Side chains at a nanobody interface with a maleylpyruvate isomerase domain protein

The starting design is a 123-residue nanobody that sits against a largely helical surface of its target, mostly through CDR3. The target is a mycothiol-dependent maleylpyruvate isomerase metal-binding domain-containing protein from the Terrabacteria group, possibly just one domain of it.

Target sequence: MKLDDLLREEDSGWTEFHRLLDPLSPTEAETPGYFPEGWSVKDLIGHLGSWLAEAGIALERIAAGTYRAGELDIDAKNDEFLEALRPLTLRETHAQAEAARAHTLRTLRSLPEVSEDAAWWIEKAGPAHYATHLPRLREWVEELRSGAFPAGDHV

Starting nanobody: QVQLVESGGALVQPGGSLRLSCAASGFTVSSASSRWYRQAPGKEREWVAGISRSNRKTSYEDSVKGRFTISRDDARNTVYLQMNSLKPEDTAVYYCAAIMPIEDSVFDSRRYWGQGTQVTVSS

Computed backbone of the complex, before any changes:
Amino acid sequence: MKLDDLLREEDSGWTEFHRLLDPLSPTEAETPGYFPEGWSVKDLIGHLGSWLAEAGIALERIAAGTYRAGELDIDAKNDEFLEALRPLTLRETHAQAEAARAHTLRTLRSLPEVSEDAAWWIEKAGPAHYATHLPRLREWVEELRSGAFPAGDHV
Amino acid sequence: QVQLVESGGALVQPGGSLRLSCAASGFTVSSASSRWYRQAPGKEREWVAGISRSNRKTSYEDSVKGRFTISRDDARNTVYLQMNSLKPEDTAVYYCAAIMPIEDSVFDSRRYWGQGTQVTVSS
Repeated sequence: MKLDDLLREEDSGWTEFHRLLDPLSPTEAETPGYFPEGWSVKDLIGHLGSWLAEAGIALERIAAGTYRAGELDIDAKNDEFLEALRPLTLRETHAQAEAARAHTLRTLRSLPEVSEDAAWWIEKAGPAHYATHLPRLREWVEELRSGAFPAGDHV
Repeated sequence: QVQLVESGGALVQPGGSLRLSCAASGFTVSSASSRWYRQAPGKEREWVAGISRSNRKTSYEDSVKGRFTISRDDARNTVYLQMNSLKPEDTAVYYCAAIMPIEDSVFDSRRYWGQGTQVTVSS
């Protein structure tokens, strides 16, 4: 996939994600229930931002010639991310996610070519990751706005 | 239906040992990563130990390193926590958790919890 296509897909998904967030108050964004584990929209923002930062690290290693595919423990990383995000405010979490995105996209633009590994990281941490969450986020935002939290809804 | 059942909790003296078991049903433990957590009265639940899906990486909270060992028996579909050199501060309800991938998501997973087993370290 070419650089322009990756950037376009990423921008489209990030824009849609934020369109869904725009009507939420800070209280709504911090309300648990996005996932049964008690996630809020704040946790989702932090989760997306953390994987964007990880993609940036991978791109830096690709540029330096030190990248090795298949060495990442996804579950361990998710544990580390959730722990690191727990003390942050909503504003800090969002700012960190925006900074991670900006850095990762800047690093992508600086590569002399977009290798398969680079394309994989941007696609999986960006547009594909956003797309995975968009259906549940649409549903959750509607629940929050209507005041009909899933009080009896558990899995 | 995913289910995790902890067992092996007991009252032991300081310096003693226990082995906790987490029997899984409704999924294969080799397809999930597993964690042990503990919660002392009046405290938040804290992570204790973890084992990766591949069974190749283990990790431990600093206060239990060298004393606790997490392991997995795929044939018995069970995760274990061997606890040695137990101290009064190890007193807690111990929970196992399984982390399973969500279909069509590279970076997302779902966590399932057991009901817990009580460990009490007291003279």

Numbering runs sequentially along each chain and follows no antibody scheme. All structures are computed, and each outcome comes from comparing predicted interfaces, with nothing measured.

The nanobody's F107 nestles among target residues W51, I74, W120, W121, K124, A125 and H129, while its neighbour D108 hydrogen-bonds to a histidine cluster. Nearby the target is acidic: its D75 pairs with the nanobody's R53, and its D79 with R35 and R111. This design is the first baseline, and each round mutates the best design so far.

The first round makes S105I in CDR3, which ranks far worse. Serine only grazes target T132, and with isoleucine the nanobody cannot be placed reliably. The loop may have little room for a branched side chain here.

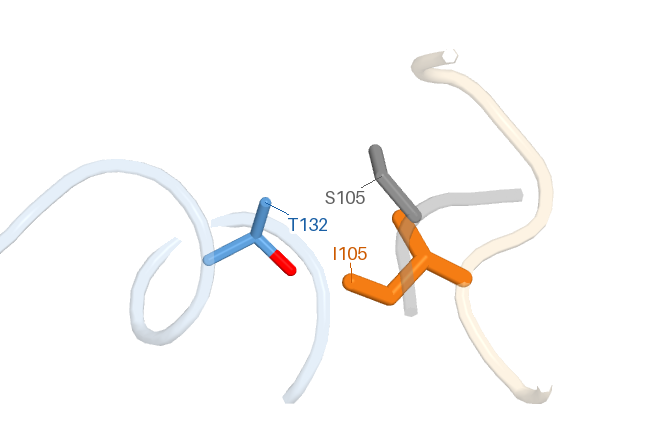
S105I beside target T132, with the old side chain gray, the new one orange and target residues blue. Here and below, any dashes link polar atoms that lie close in one sampled model; the text follows the consensus of the predictions, so the two can differ.

Pairing S105G with R111K, also in CDR3, ranks worse. Glycine still brushes target T132, and lysine keeps the backbone hydrogen bond to target E37 but loses the salt bridge to D79. That loss or a floppier loop could be responsible.

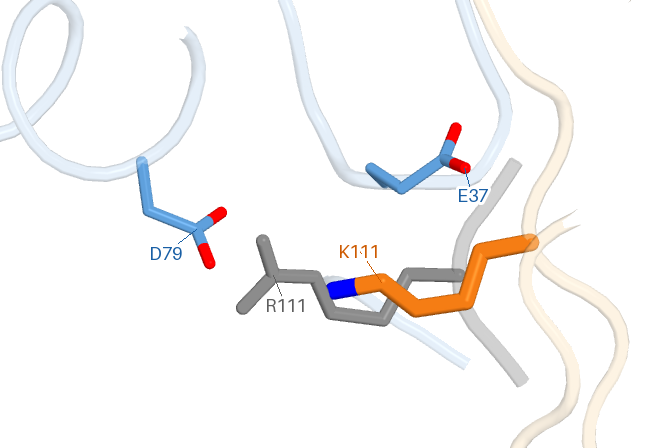
R111K with target E37 and D79.

The CDR3 mutations M100L and D108S together rank better and enter the baseline. Neither residue at 100 makes steady contact. Serine keeps aspartate's hydrogen bonds to target H47, H129 and H133, while the nanobody's I102 and R110 gain packing against target T132 and F35, respectively. A smaller, neutral group may let the loop settle closer, though neither mutation can be credited alone.

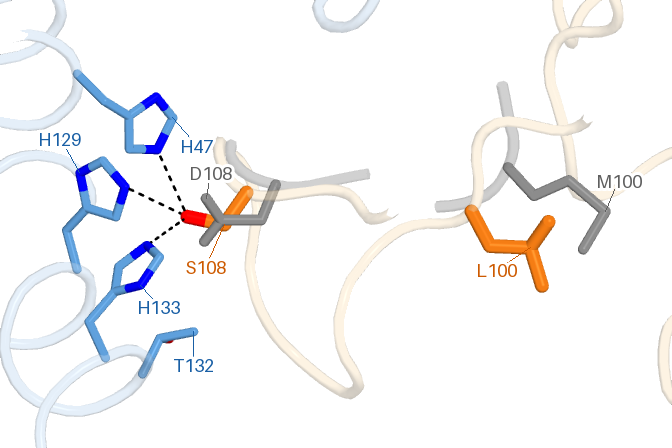
D108S and M100L with target H47, H129, T132 and H133.

With I99R and V106Y in CDR3, the design ranks far worse. Isoleucine lay against target D75 and valine against W120 and K124, but the variant has no dependable pose. Both replacements are larger, so crowding is plausible.

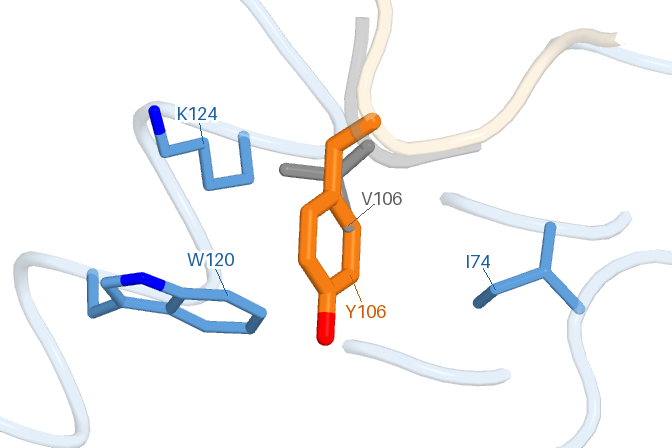
V106Y with target I74, W120 and K124.

R35N, in CDR1, ranks far worse. Asparagine cannot form arginine's salt bridge to target D79, but the whole placement becomes uncertain, so the contacts cannot establish the cause.

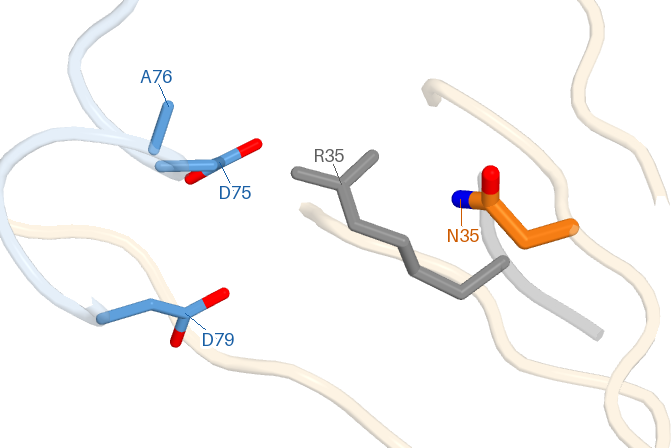
R35N with target D75, A76 and D79.

Next comes S54F in CDR2, which ranks far better and is carried forward. Serine hardly reached target E71, whereas phenylalanine lies across D73, I74 and D75, where a loop meets a helix. The nanobody's S52 also gains a hydrogen bond to D73. The ring probably helps by covering surface that serine left open, since even an acidic stretch offers backbone and carbon atoms to pack against.

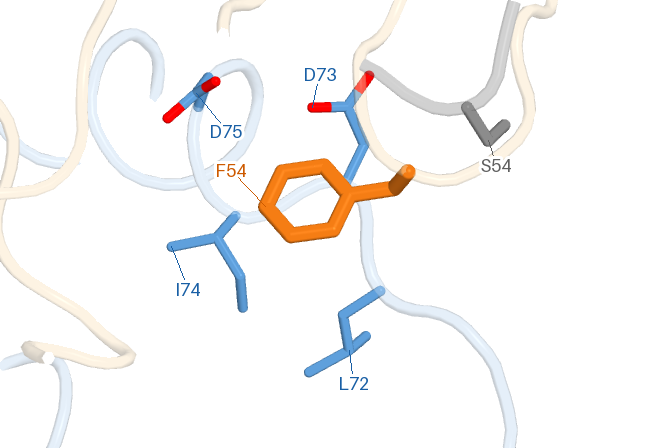
S54F with target L72, D73, I74 and D75, the old binder laid onto the new pose.

R110K in CDR3 ranks worse than this new baseline. Arginine rests on target F35 and P36 and forms a salt bridge with E37, while lysine keeps only the F35 contact. The charge is unchanged, which suggests that arginine's reach and flat guanidinium group matter.

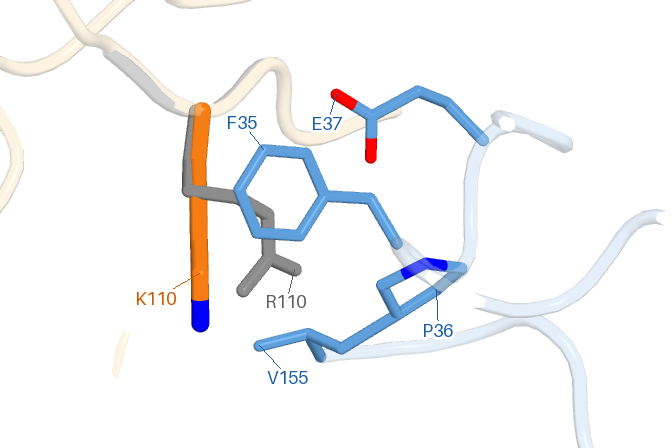
R110K with target F35, P36 and E37.

Combining S33G and R35E in CDR1 leaves the ranking about the same, and the baseline stays. Glycine gives up serine's hydrogen bond and packing with target D75, and glutamate puts a like charge beside D79 in place of a salt bridge. The nanobody's R53 gains packing on D75, but that hardly explains such tolerance. Losing the bridge is therefore unlikely to be the whole story for R35N.

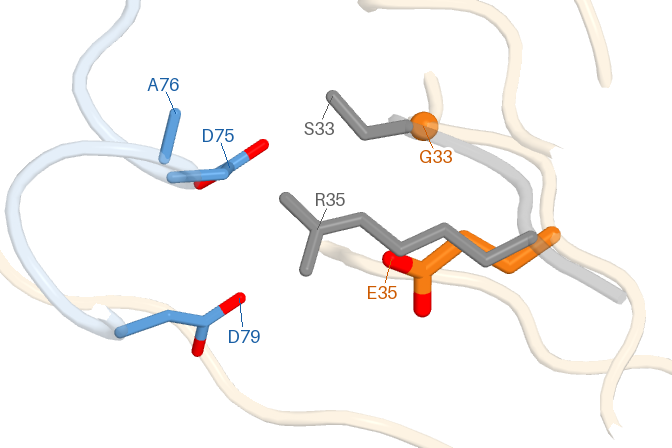
R35E and S33G with target D75, A76 and D79.

I99H with R110M ranks far worse. Histidine stays against target D75 and adds a hydrogen bond to D79. Methionine still covers target F35 and P36 but cannot pair with E37, which turns to the nanobody's R111. The new contacts apparently fail to offset the lost arginine, an awkward fit at 99, or both.

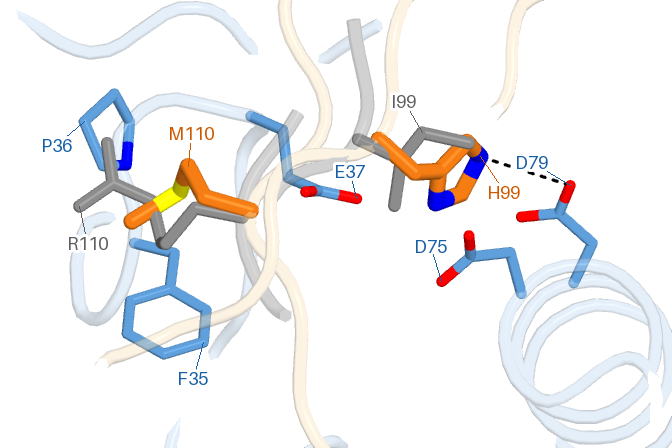
R110M and I99H with target F35, P36, E37, D75 and D79.

A round with F54K and R110E ranks far worse, and no trustworthy pose emerges. It removes the ring lying on target D73 to D75 and puts an acid where arginine paired with E37. Either could be costly.

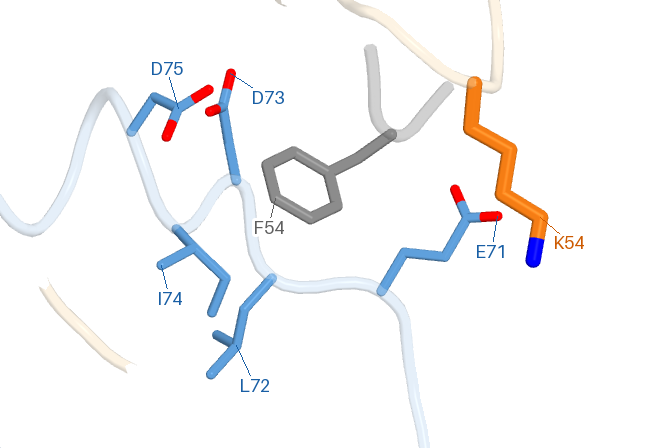
F54K with target E71 through D75, the variant laid onto the earlier design's pose.

Making R53K in CDR2 alongside R110H also ranks far worse. Lysine merely skims target D75 where arginine made a salt bridge, and the neighbouring F54 slips off target I74. Histidine keeps target F35 but loses P36 and offers E37 only a hydrogen bond. Giving up both charge pairs probably contributes.

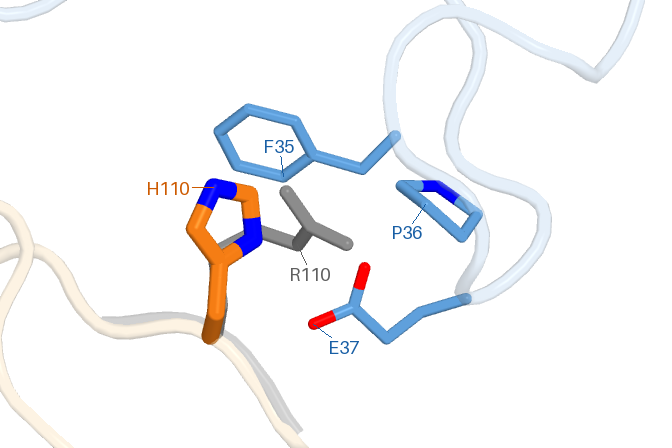
R110H with target F35, P36 and E37.

The CDR3 pair I99E and F107L ranks worse. Glutamate still touches target D75 but brings negative charge close to D79. Leucine holds much of phenylalanine's pocket and the backbone hydrogen bond to target N78, yet no longer reaches W120 or W121. Repulsion and an underfilled pocket are both reasonable explanations.

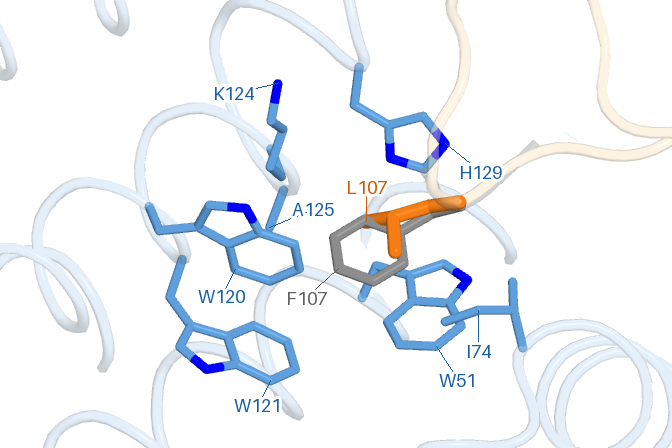
F107L with target W51, I74, W120, W121, K124, A125 and H129.

When F54K comes with S105G, the design ranks worse. Lysine leaves the target's D73 to D75 stretch for a glancing contact with E71, and the nanobody's S52 loses its hydrogen bond. Glycine remains at the edge of target T132, while the nanobody's V106 shifts from target W120 to A128 and T132. The result fits the value of the ring at 54, though glycine may share the blame.

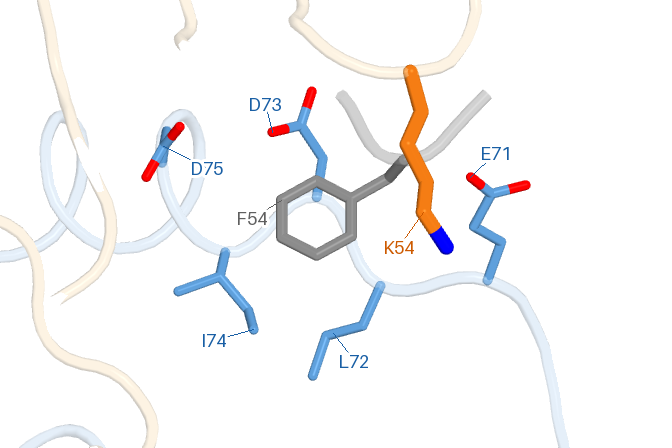
F54K with target E71 through D75.

S108I alone ranks worse. Isoleucine packs against target F35, H129, T132 and H133 but forfeits serine's hydrogen bonds to the histidines, and the nanobody's R110 loses touch with F35. This site seems to prefer a polar partner to extra hydrophobic bulk.

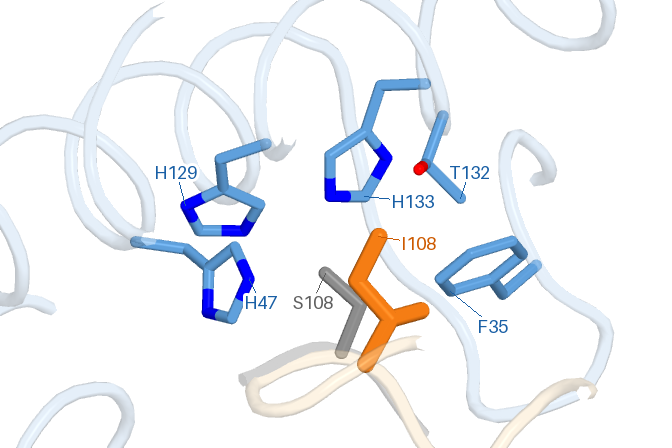
S108I with target F35, H47, H129, T132 and H133.

The single mutation R53Y ranks worse. Tyrosine trades the salt bridge to target D75 for packing on D73 and D75 and hydrogen bonds to the backbone of L72 and I74. The nanobody's F54 moves from I74 to L72, and its S109 loses a hydrogen bond to D75. The charge pair and undisturbed neighbours appear to be worth more than the added contacts.

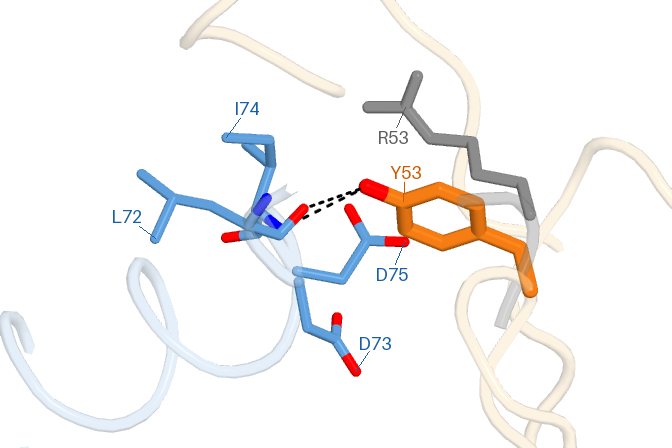
R53Y with target L72, D73, I74 and D75.

Together, R53E and R111Y rank far worse. Glutamate loses steady contact with the target, plausibly repelled by D75. Tyrosine keeps the backbone bond to target E37 and packs against it, but gives up the D79 bridge. The nanobody's F54, S109 and R110 also lose contacts with target I74, D75 and F35, respectively, suggesting a wider disturbance.

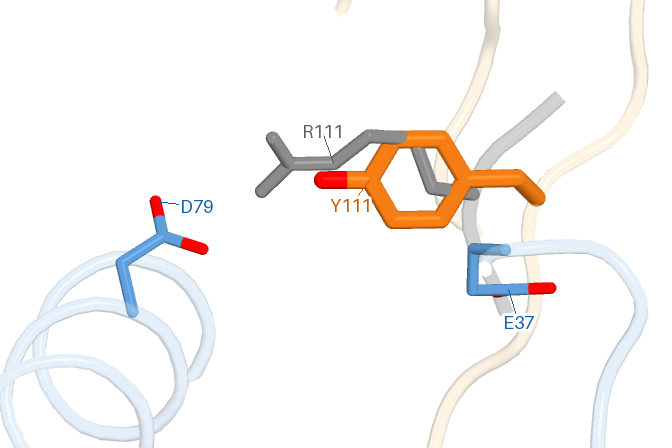
R111Y with target E37 and D79.

R56G in CDR2 with R111I ranks better, and both are kept. Position 56 has no lasting contact before or after. Isoleucine retains the backbone bond to target E37 and exchanges the D79 bridge for packing on E37. The contacts do not show which mutation helps. Tyrosine made the same exchange, however, which casts suspicion on R53E in the previous round.

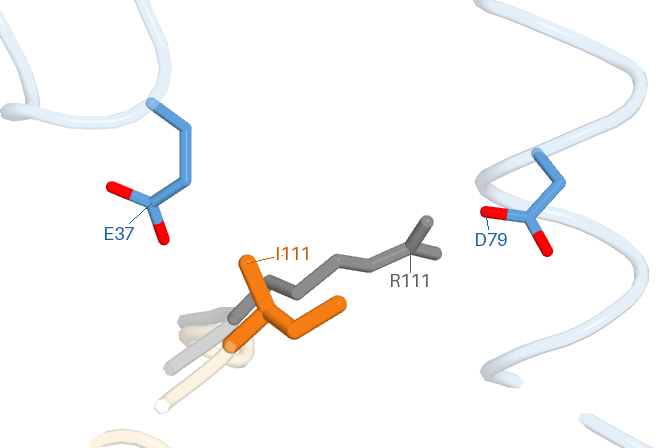
R111I with target E37 and D79.

The best design overall carries S54F, R56G, M100L, D108S and R111I. It ranks far better than the start, and its interface is predicted with confidence.

Its sequence: QVQLVESGGALVQPGGSLRLSCAASGFTVSSASSRWYRQAPGKEREWVAGISRFNGKTSYEDSVKGRFTISRDDARNTVYLQMNSLKPEDTAVYYCAAILPIEDSVFSSRIYWGQGTQVTVSS

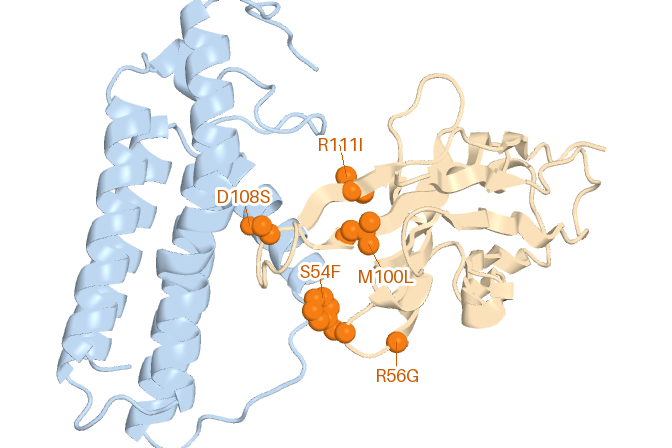
The whole final complex, target pale blue and nanobody pale orange, with side chains that differ from the start as orange spheres.

For this target, the predictions favor a CDR3 with phenylalanine at 107 filling the tryptophan-lined pocket, a small hydrogen-bonding residue at 108 facing the histidines, and arginine at 110 spanning target F35, P36 and E37. In CDR2 they favor arginine at 53 paired with target D75, and phenylalanine at 54 lying along D73 to D75. Binder position 111 holds target E37 through its backbone and need not be charged.

They disfavor replacing the binder's R53 or R110, even with lysine, as well as hydrophobic bulk at 105 or 108. Asparagine at 35 fares badly, although a positive charge there does not appear essential. On the less direct evidence of paired mutations, they also favor keeping I99, S105 and V106, and avoiding acids at 53, 99 and 110, which face the target's own carboxylates.